The target is a bacterial DUF2442 domain-containing protein.

Target sequence: MMIPRIQSAIPEEDHFLVVLFSNGERKRYDINRLTKSEMFFPLKNPAFFKNVSVESGGYAVSWNSEIDISEYELWEHGEKMP

Starting minibinder sequence: SRAQLRDYRRFIRAAVRANGIYLPELELERFIGSVLRLAAERGEGNEDFTAFAQRRVAEYRASQQ

Backbone model:
């Protein structure tokens, strides 16, 4: 079983990521699924949140050396976009 | 022997996927944290990080079977 890799991730508003996957699918992910956990609390700051990048290899998006979200989370819990 | 934390985390994620492991995000974070903690404890003369992390991931996969 293969989950597609992340090609791009664009922050939208204060807490959504629009993610393009390697299979051409786009999904819209709400990071507030995770910001209940202390390790993700910094993402509640919109300026910090929007400074996101895709990790080399496409297995995660990250904001710093400690805060990242896996492609599996984005794929499984993102809402498919038209 | 020492790489940025970001590179270590990226390598562990790739190794997890190479072994067919898909974990909920908070469980994945717990596993990554355990590998990093054990790597810090092992002493610098034993294995490089990539070999150590690959072995820990393979051991995890075996424990699931």
């Amino acid at each position: 079983m293969m989950i597609p890799r992340i090609q791009s991730a664009i922050p939208e508003e204060d807490h959504f990521l629009v993610v393009l996957f390697s299979n051409g699918e786009r999904k819209r992910y709400d990071i507030n699924r995770l910001t209940k956990s202390e390790m993700f609390f910094p993402l509640k700051n919109p300026a910090f949140f929007k400074n996101v990048s895709v990790e080399s290899g496409g297995y995660a998006v990250s904001w710093n050396s400690e805060i990242d979200i896996s492609e599996y989370e984005l794929w499984e819990h993102g809402e498919k976009m038209p | 022997s020492r790489a940025q934390l970001r590179d270590y985390r990226r390598f562990i994620r790739a190794a997890v996927r190479a072994n067919g492991i898909y974990l909920p995000e908070l469980e994945l974070e717990r596993f990554i944290g355990s590998v990093l903690r054990l790597a810090a404890e092992r002493g610098e003369g034993n294995e490089d990080f990539t070999a150590f992390a690959q072995r820990r991931v393979a051991e995890y996969r075996a424990s699931q079977q």

All structures and binding effects described here are computed, and none has been measured.

## Variant 1: L28E

Carrying L28E, the binder is predicted to attach to the target far less firmly. L28, in the binder's second helix, only grazes target S70, yet with glutamate there the complex has no reliable modelled arrangement. So slight a contact does not explain the loss; the leucine may instead support the binder's own fold. The starting sequence remains the working design.

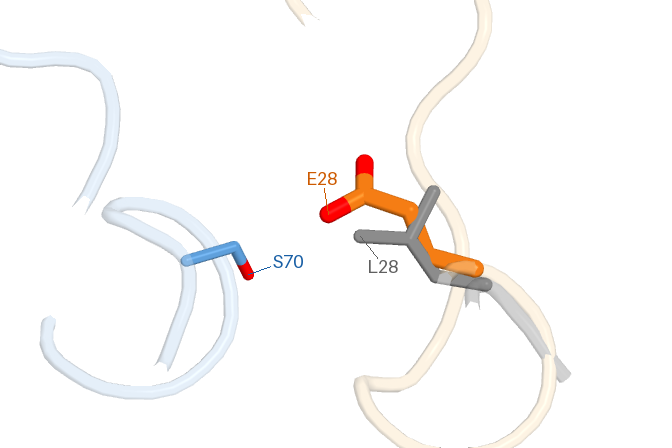
L28E beside target S70, with the old side chain in gray, the new one in orange and the target residue in blue. Throughout, dashed lines are the polar contacts of just the one model drawn; the text follows the consensus of the predictions, so the two can differ.

## Variant 2: R13Y and A14E

R13Y and A14E leave the predicted hold on the target about as it was. In the working design's first helix, R13 forms salt bridges with target E55 and D68 and rests on A60, while A14 meets target Y59. Neither replacement keeps a steady contact, and the binder sits differently, so the result says little about tolerance in the original arrangement. Neither mutation is kept.

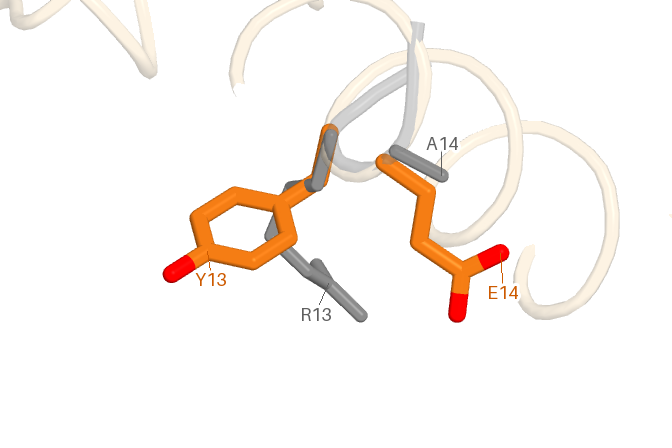
R13Y and A14E, with the old binder superimposed on the new pose and no target residue near enough to draw.

## Variant 3: L23Y

If L23Y is introduced, the computed verdict for binding is severe impairment. Position 23 lies in the loop between the binder's first two helices, where leucine and tyrosine alike only brush target Y72. The contacts offer no explanation for the loss, and L23 stays.

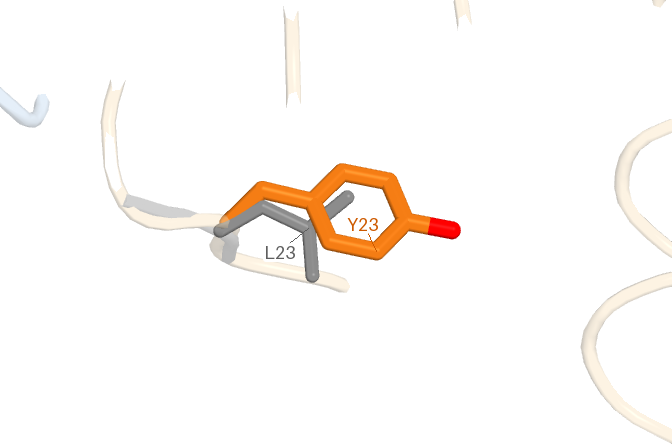
L23Y, with no target residue close enough to be shown.

## Variant 4: Y22F and L23F

If Y22F and L23F are introduced into the binder, binding is expected to weaken greatly. Binder Y22 lies against target I3 and Y72, with L23 at the edge of that contact. With two phenylalanines in the loop, no dependable binding mode emerges. The effect of removing the tyrosine hydroxyl cannot be separated from that of adding a neighboring ring, and both mutations are dropped.

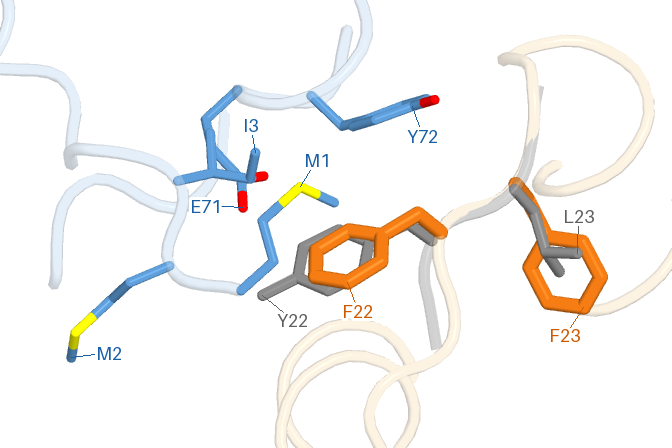
Y22F and L23F with target M1, M2, I3, E71 and Y72.

## Variant 5: R17T

For R17T, predicted binding deteriorates sharply relative to the working design. R17 reaches from the binder's first helix to lie against target Y59 and E71, forming a salt bridge with the latter. The threonine variant cannot be placed on the target with confidence. A short, neutral side chain probably supplies neither the reach nor the charge that this site favors, and R17 is retained.

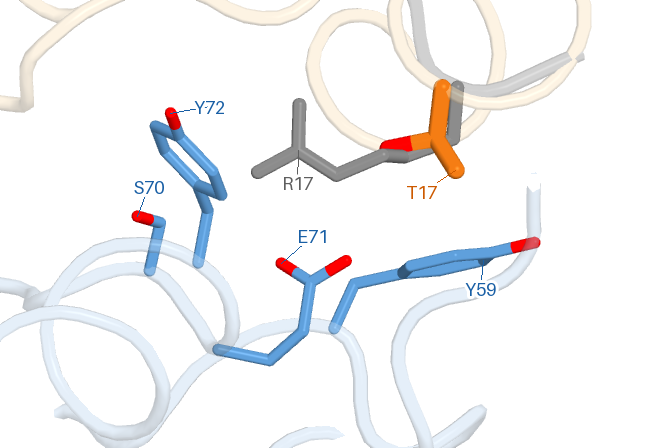
R17T, laid onto the earlier design's pose, with target Y59, S70, E71 and Y72.

## Variant 6: L26I

Carrying L26I, the binder is predicted to attach with about equal firmness. L26, in its second helix, covers target S37, M39 and F40, whereas isoleucine keeps only the contact with F40. A hydrophobic side chain against that aromatic ring may be enough here. The working design keeps leucine.

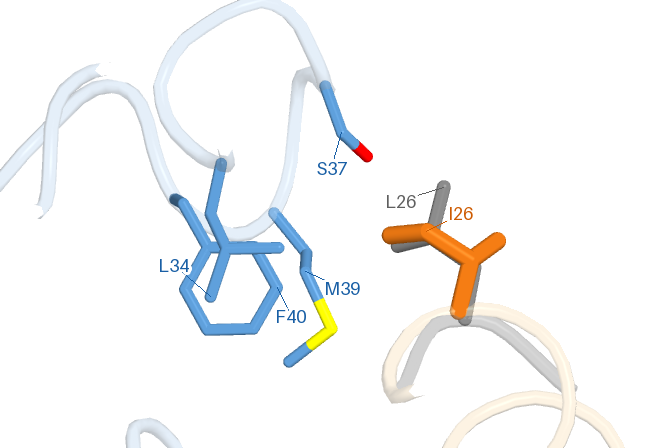
L26I with target L34, S37, M39 and F40.

## Variant 7: R17N and Y22R

R17N and Y22R leave the modelled hold on the target much looser. The binder gives up both the arginine that pairs with target E71 and the ring that meets target I3 and Y72, and its placement becomes uncertain. Variant 5 suggests that losing R17 could suffice, so the part played by Y22R is unresolved. Neither is carried forward.

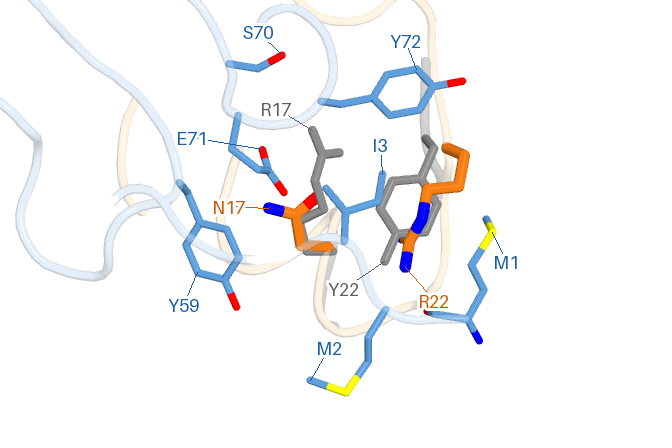
R17N and Y22R, laid onto the earlier design's pose, with target M1, M2, I3, Y59, S70, E71 and Y72.

## Variant 8: A14I

If A14I is introduced, the computed verdict for binding is improvement. Both residues reach from the binder's first helix to target Y59, so the partner is unchanged. Isoleucine offers more nonpolar surface than the lone methyl group of alanine and probably covers the tyrosine ring more fully. A14I joins the working design.

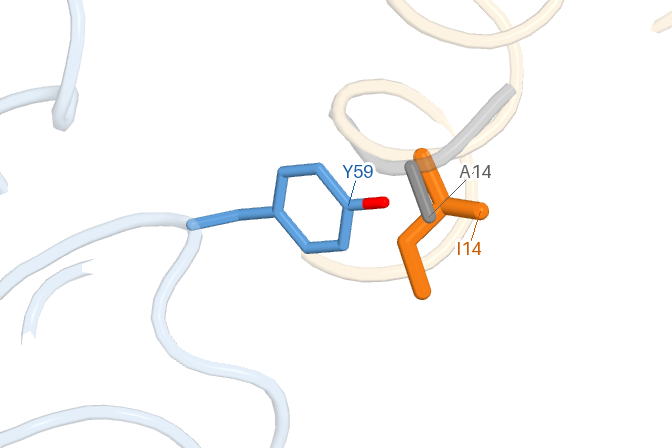
A14I beside target Y59.

## Variant 9: R9K and Y22E

If R9K and Y22E are introduced, binding is expected to weaken greatly. Binder R9, in the first helix, touches target E66 and forms a salt bridge with D68. Binder Y22 meets target I3 and Y72 and here also hydrogen bonds to the backbone of M1. The variant has no well-defined bound position. Lysine preserves a positive charge, while glutamate brings a negative one to a largely nonpolar patch, making Y22E the likelier, though unproven, cause. Both are set aside.

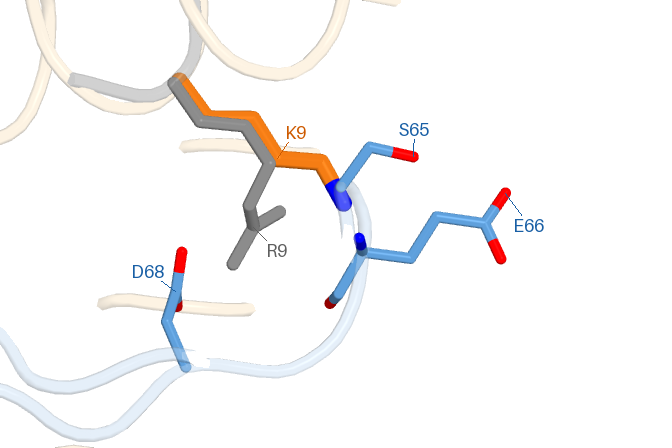
R9K, laid onto the earlier design's pose, with target S65, E66 and D68.

## Variant 10: L26H

With L26H, predicted binding deteriorates steeply. In the working design L26 rests against target S37 and F40, and with histidine no trustworthy arrangement is found. Since isoleucine is tolerated at this position, the patch appears to prefer an aliphatic side chain to a flat, polar ring. L26 stays.

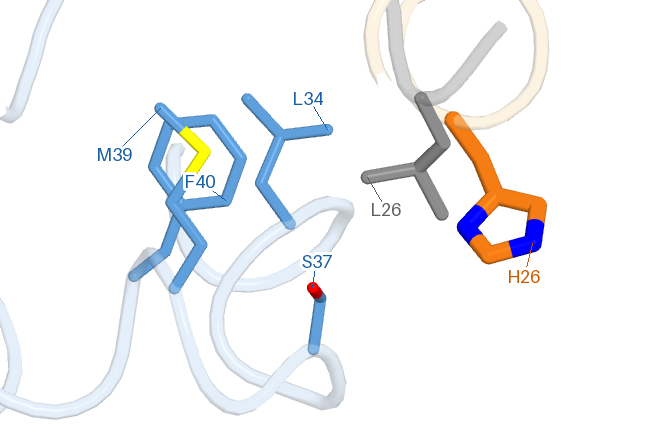
L26H with target L34, S37, M39 and F40.

## Variant 11: E29Q

Carrying E29Q, the binder is predicted to attach more firmly. E29, in its second helix, touches target M39 but holds a negative charge close to target D68. Glutamine keeps the M39 contact, adds F40, and hydrogen bonds to both the side chain and the backbone of D68. An amide of nearly the same size thus seems to turn repulsion into attraction. Nearby, binder L26 regains target M39, and binder E25 no longer sits close to D68. E29Q enters the working design.

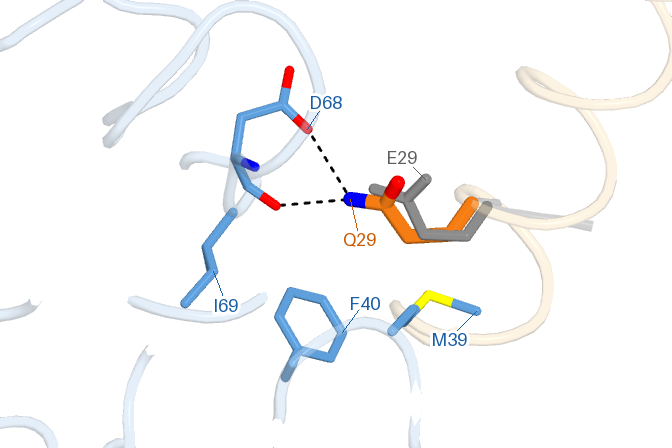
E29Q with target M39, F40, D68 and I69.

## Variant 12: I14V and L23F

I14V and L23F leave the predicted hold essentially as it was. Valine still meets target Y59, and phenylalanine, like leucine, only skims target Y72. Binder R13 gains a salt bridge to target E55 and loses its contact with S70, while binder E25 again approaches target D68. A ring at position 23 is accommodated in this setting, so bulk alone is a poor explanation for variants 3 and 4. Neither mutation is adopted.

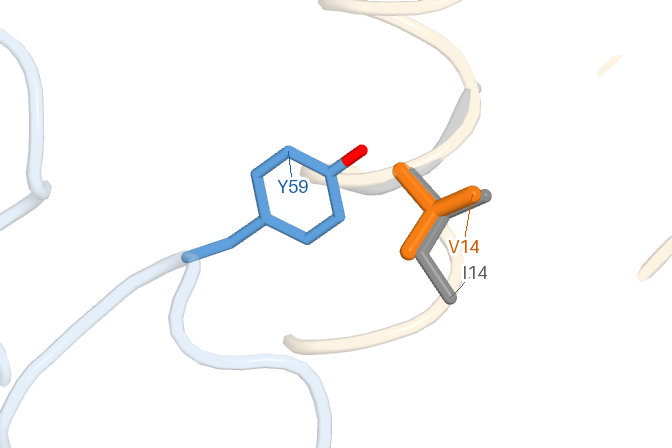
I14V beside target Y59.

## Variant 13: Y22I

If Y22I is introduced, the computed verdict for binding is no appreciable change. Isoleucine takes over the loop's contacts with target I3 and Y72. Binder R17 also gains a contact with I3, and binder R9 loses one with target E66. In this design, position 22 appears to need nonpolar surface rather than a ring or hydroxyl in particular. The working design keeps Y22.

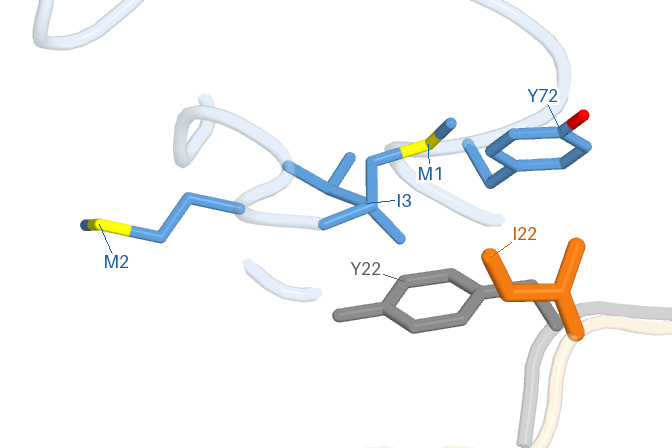
Y22I with target M1, M2, I3 and Y72.

## Variant 14: F11R and E44V

If F11R and E44V are introduced, binding is expected to improve. Position 11 is in the binder's first helix and position 44 in the loop before its third, and neither touches the target steadily before or after. Elsewhere, binder E25 comes near the like charge of target D68, and binder R9 loses contact with target E66. These shifts do not explain the gain. Both mutations make the binder's net charge more positive, which might suit this acidic site, but neither can be credited alone. Both join the working design.

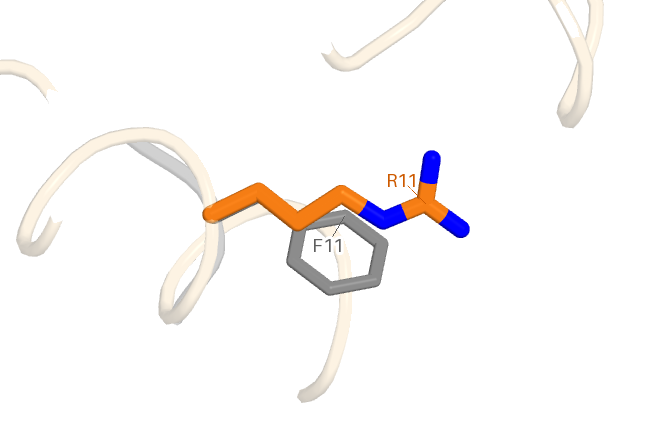
F11R, with no target residue near enough to draw.

## Variant 15: R2L and R9K

For R2L with R9K, predicted binding persists about unchanged. Near the start of the binder's first helix, leucine meets target S65 as arginine does. K9 preserves the salt bridge to target D68 and adds hydrogen bonds to the backbone of S65 and E66, with no net benefit for the pair. Either positive residue seems to serve at position 9, which adds to the suspicion of Y22E in variant 9. Neither mutation is kept.

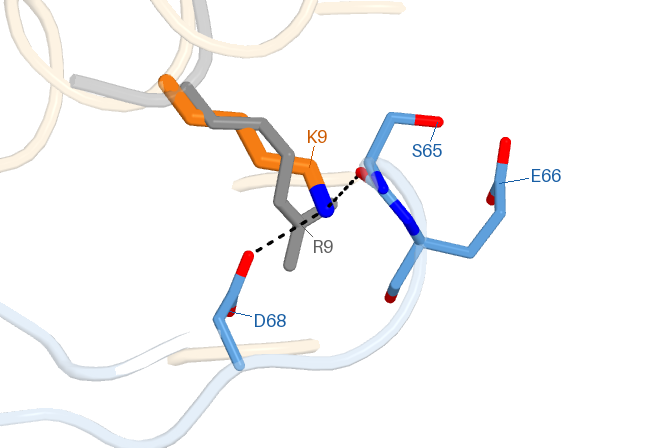
R9K with target S65, E66 and D68.

## Variant 16: R17M and E25D

Carrying R17M and E25D, the binder is predicted to attach far less firmly. E25, in its second helix, fits against target L34, I69, S70 and E73 and hydrogen bonds to the side chain and backbone of S70, despite the nearby negative charges of D68 and E73. In the variant the binder shifts, and neither M17 nor D25 holds a steady contact. Methionine cannot replace the salt bridge to target E71, and aspartate may be too short to reach S70, but their shares in the loss are unknown. Both are discarded.

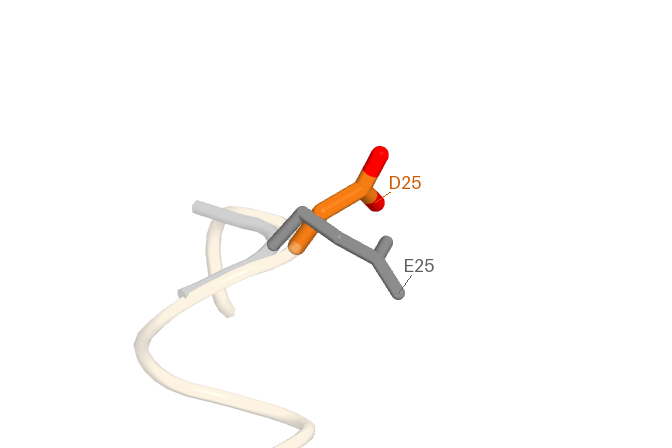
E25D, with the old binder superimposed on the new pose and no target residue close enough to be shown.

## Variant 17: R2S and N46D

R2S and N46D leave the modelled hold much as it was. Serine only grazes target S65, which the longer arginine rests against, and position 46, in the binder's third helix, has no lasting target contact in either form. Together with variant 15, this suggests that position 2 contributes little. The working design is unchanged.

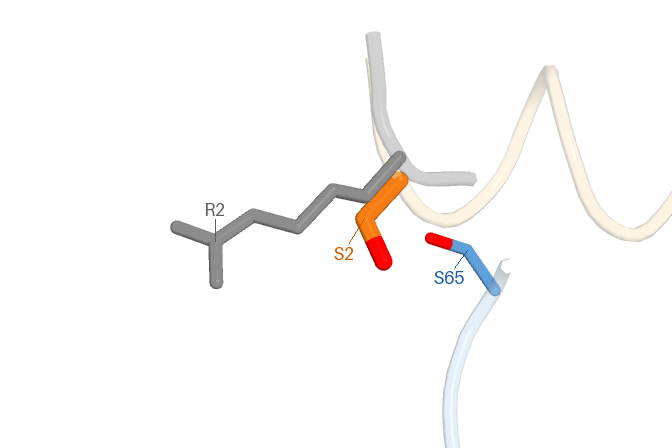
R2S beside target S65.

## Variant 18: L5Q

If L5Q is introduced, the computed verdict for binding is little or no change. Glutamine, in the binder's first helix, keeps the contact that leucine makes with target S65 and adds a hydrogen bond to its backbone. That bond may merely replace one made with water. L5 is retained.

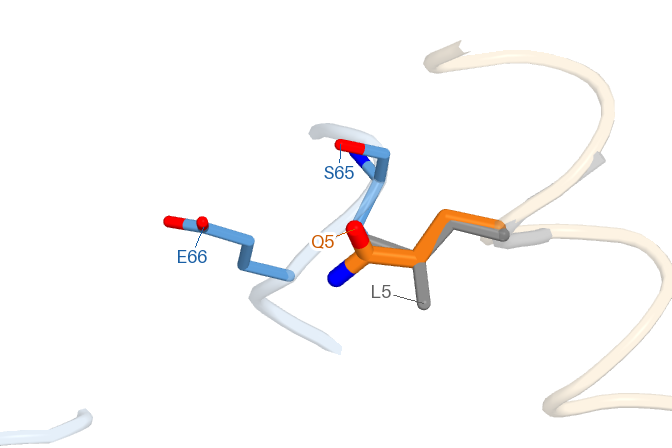
L5Q with target S65 and E66.

## What the target favors

The best design is variant 14, which carries F11R, A14I, E29Q and E44V. Its interface is modelled with confidence, and it is predicted to bind far better than the starting sequence.

Final sequence: SRAQLRDYRRRIRIAVRANGIYLPELELQRFIGSVLRLAAERGVGNEDFTAFAQRRVAEYRASQQ

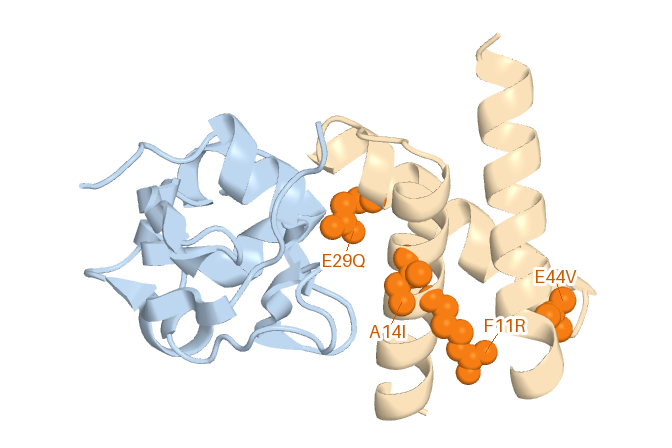
The final complex, with the target in pale blue, the binder in pale orange and the side chains that differ from the start as orange spheres.

The predictions favor a binder that meets this target's acidic residues with positive side chains along its first helix. The clearest case is R17, which pairs with target E71 and lies against Y59: every variant lacking it fares far worse. Binder R6 pairs with target E55, and R9 and R13 with target D68, although their individual importance is not established, and lysine appears acceptable at position 9. R11 and V44 help as a pair without steady target contact.

Nonpolar contact is favored at three places: isoleucine, or perhaps valine, at binder position 14 against target Y59; tyrosine or isoleucine at 22 against target I3 and Y72; and leucine or isoleucine at 26 against target F40. On the second helix, a neutral hydrogen bond donor at 29 suits target D68, while E25 bonds to target S70 and is never varied alone.

The predictions argue against removing binder R17, placing an acid at 29 or histidine at 26 and, less certainly, putting a charge at 22. They also disfavor L28E and L23Y, both very costly even though the original leucines scarcely reach the target.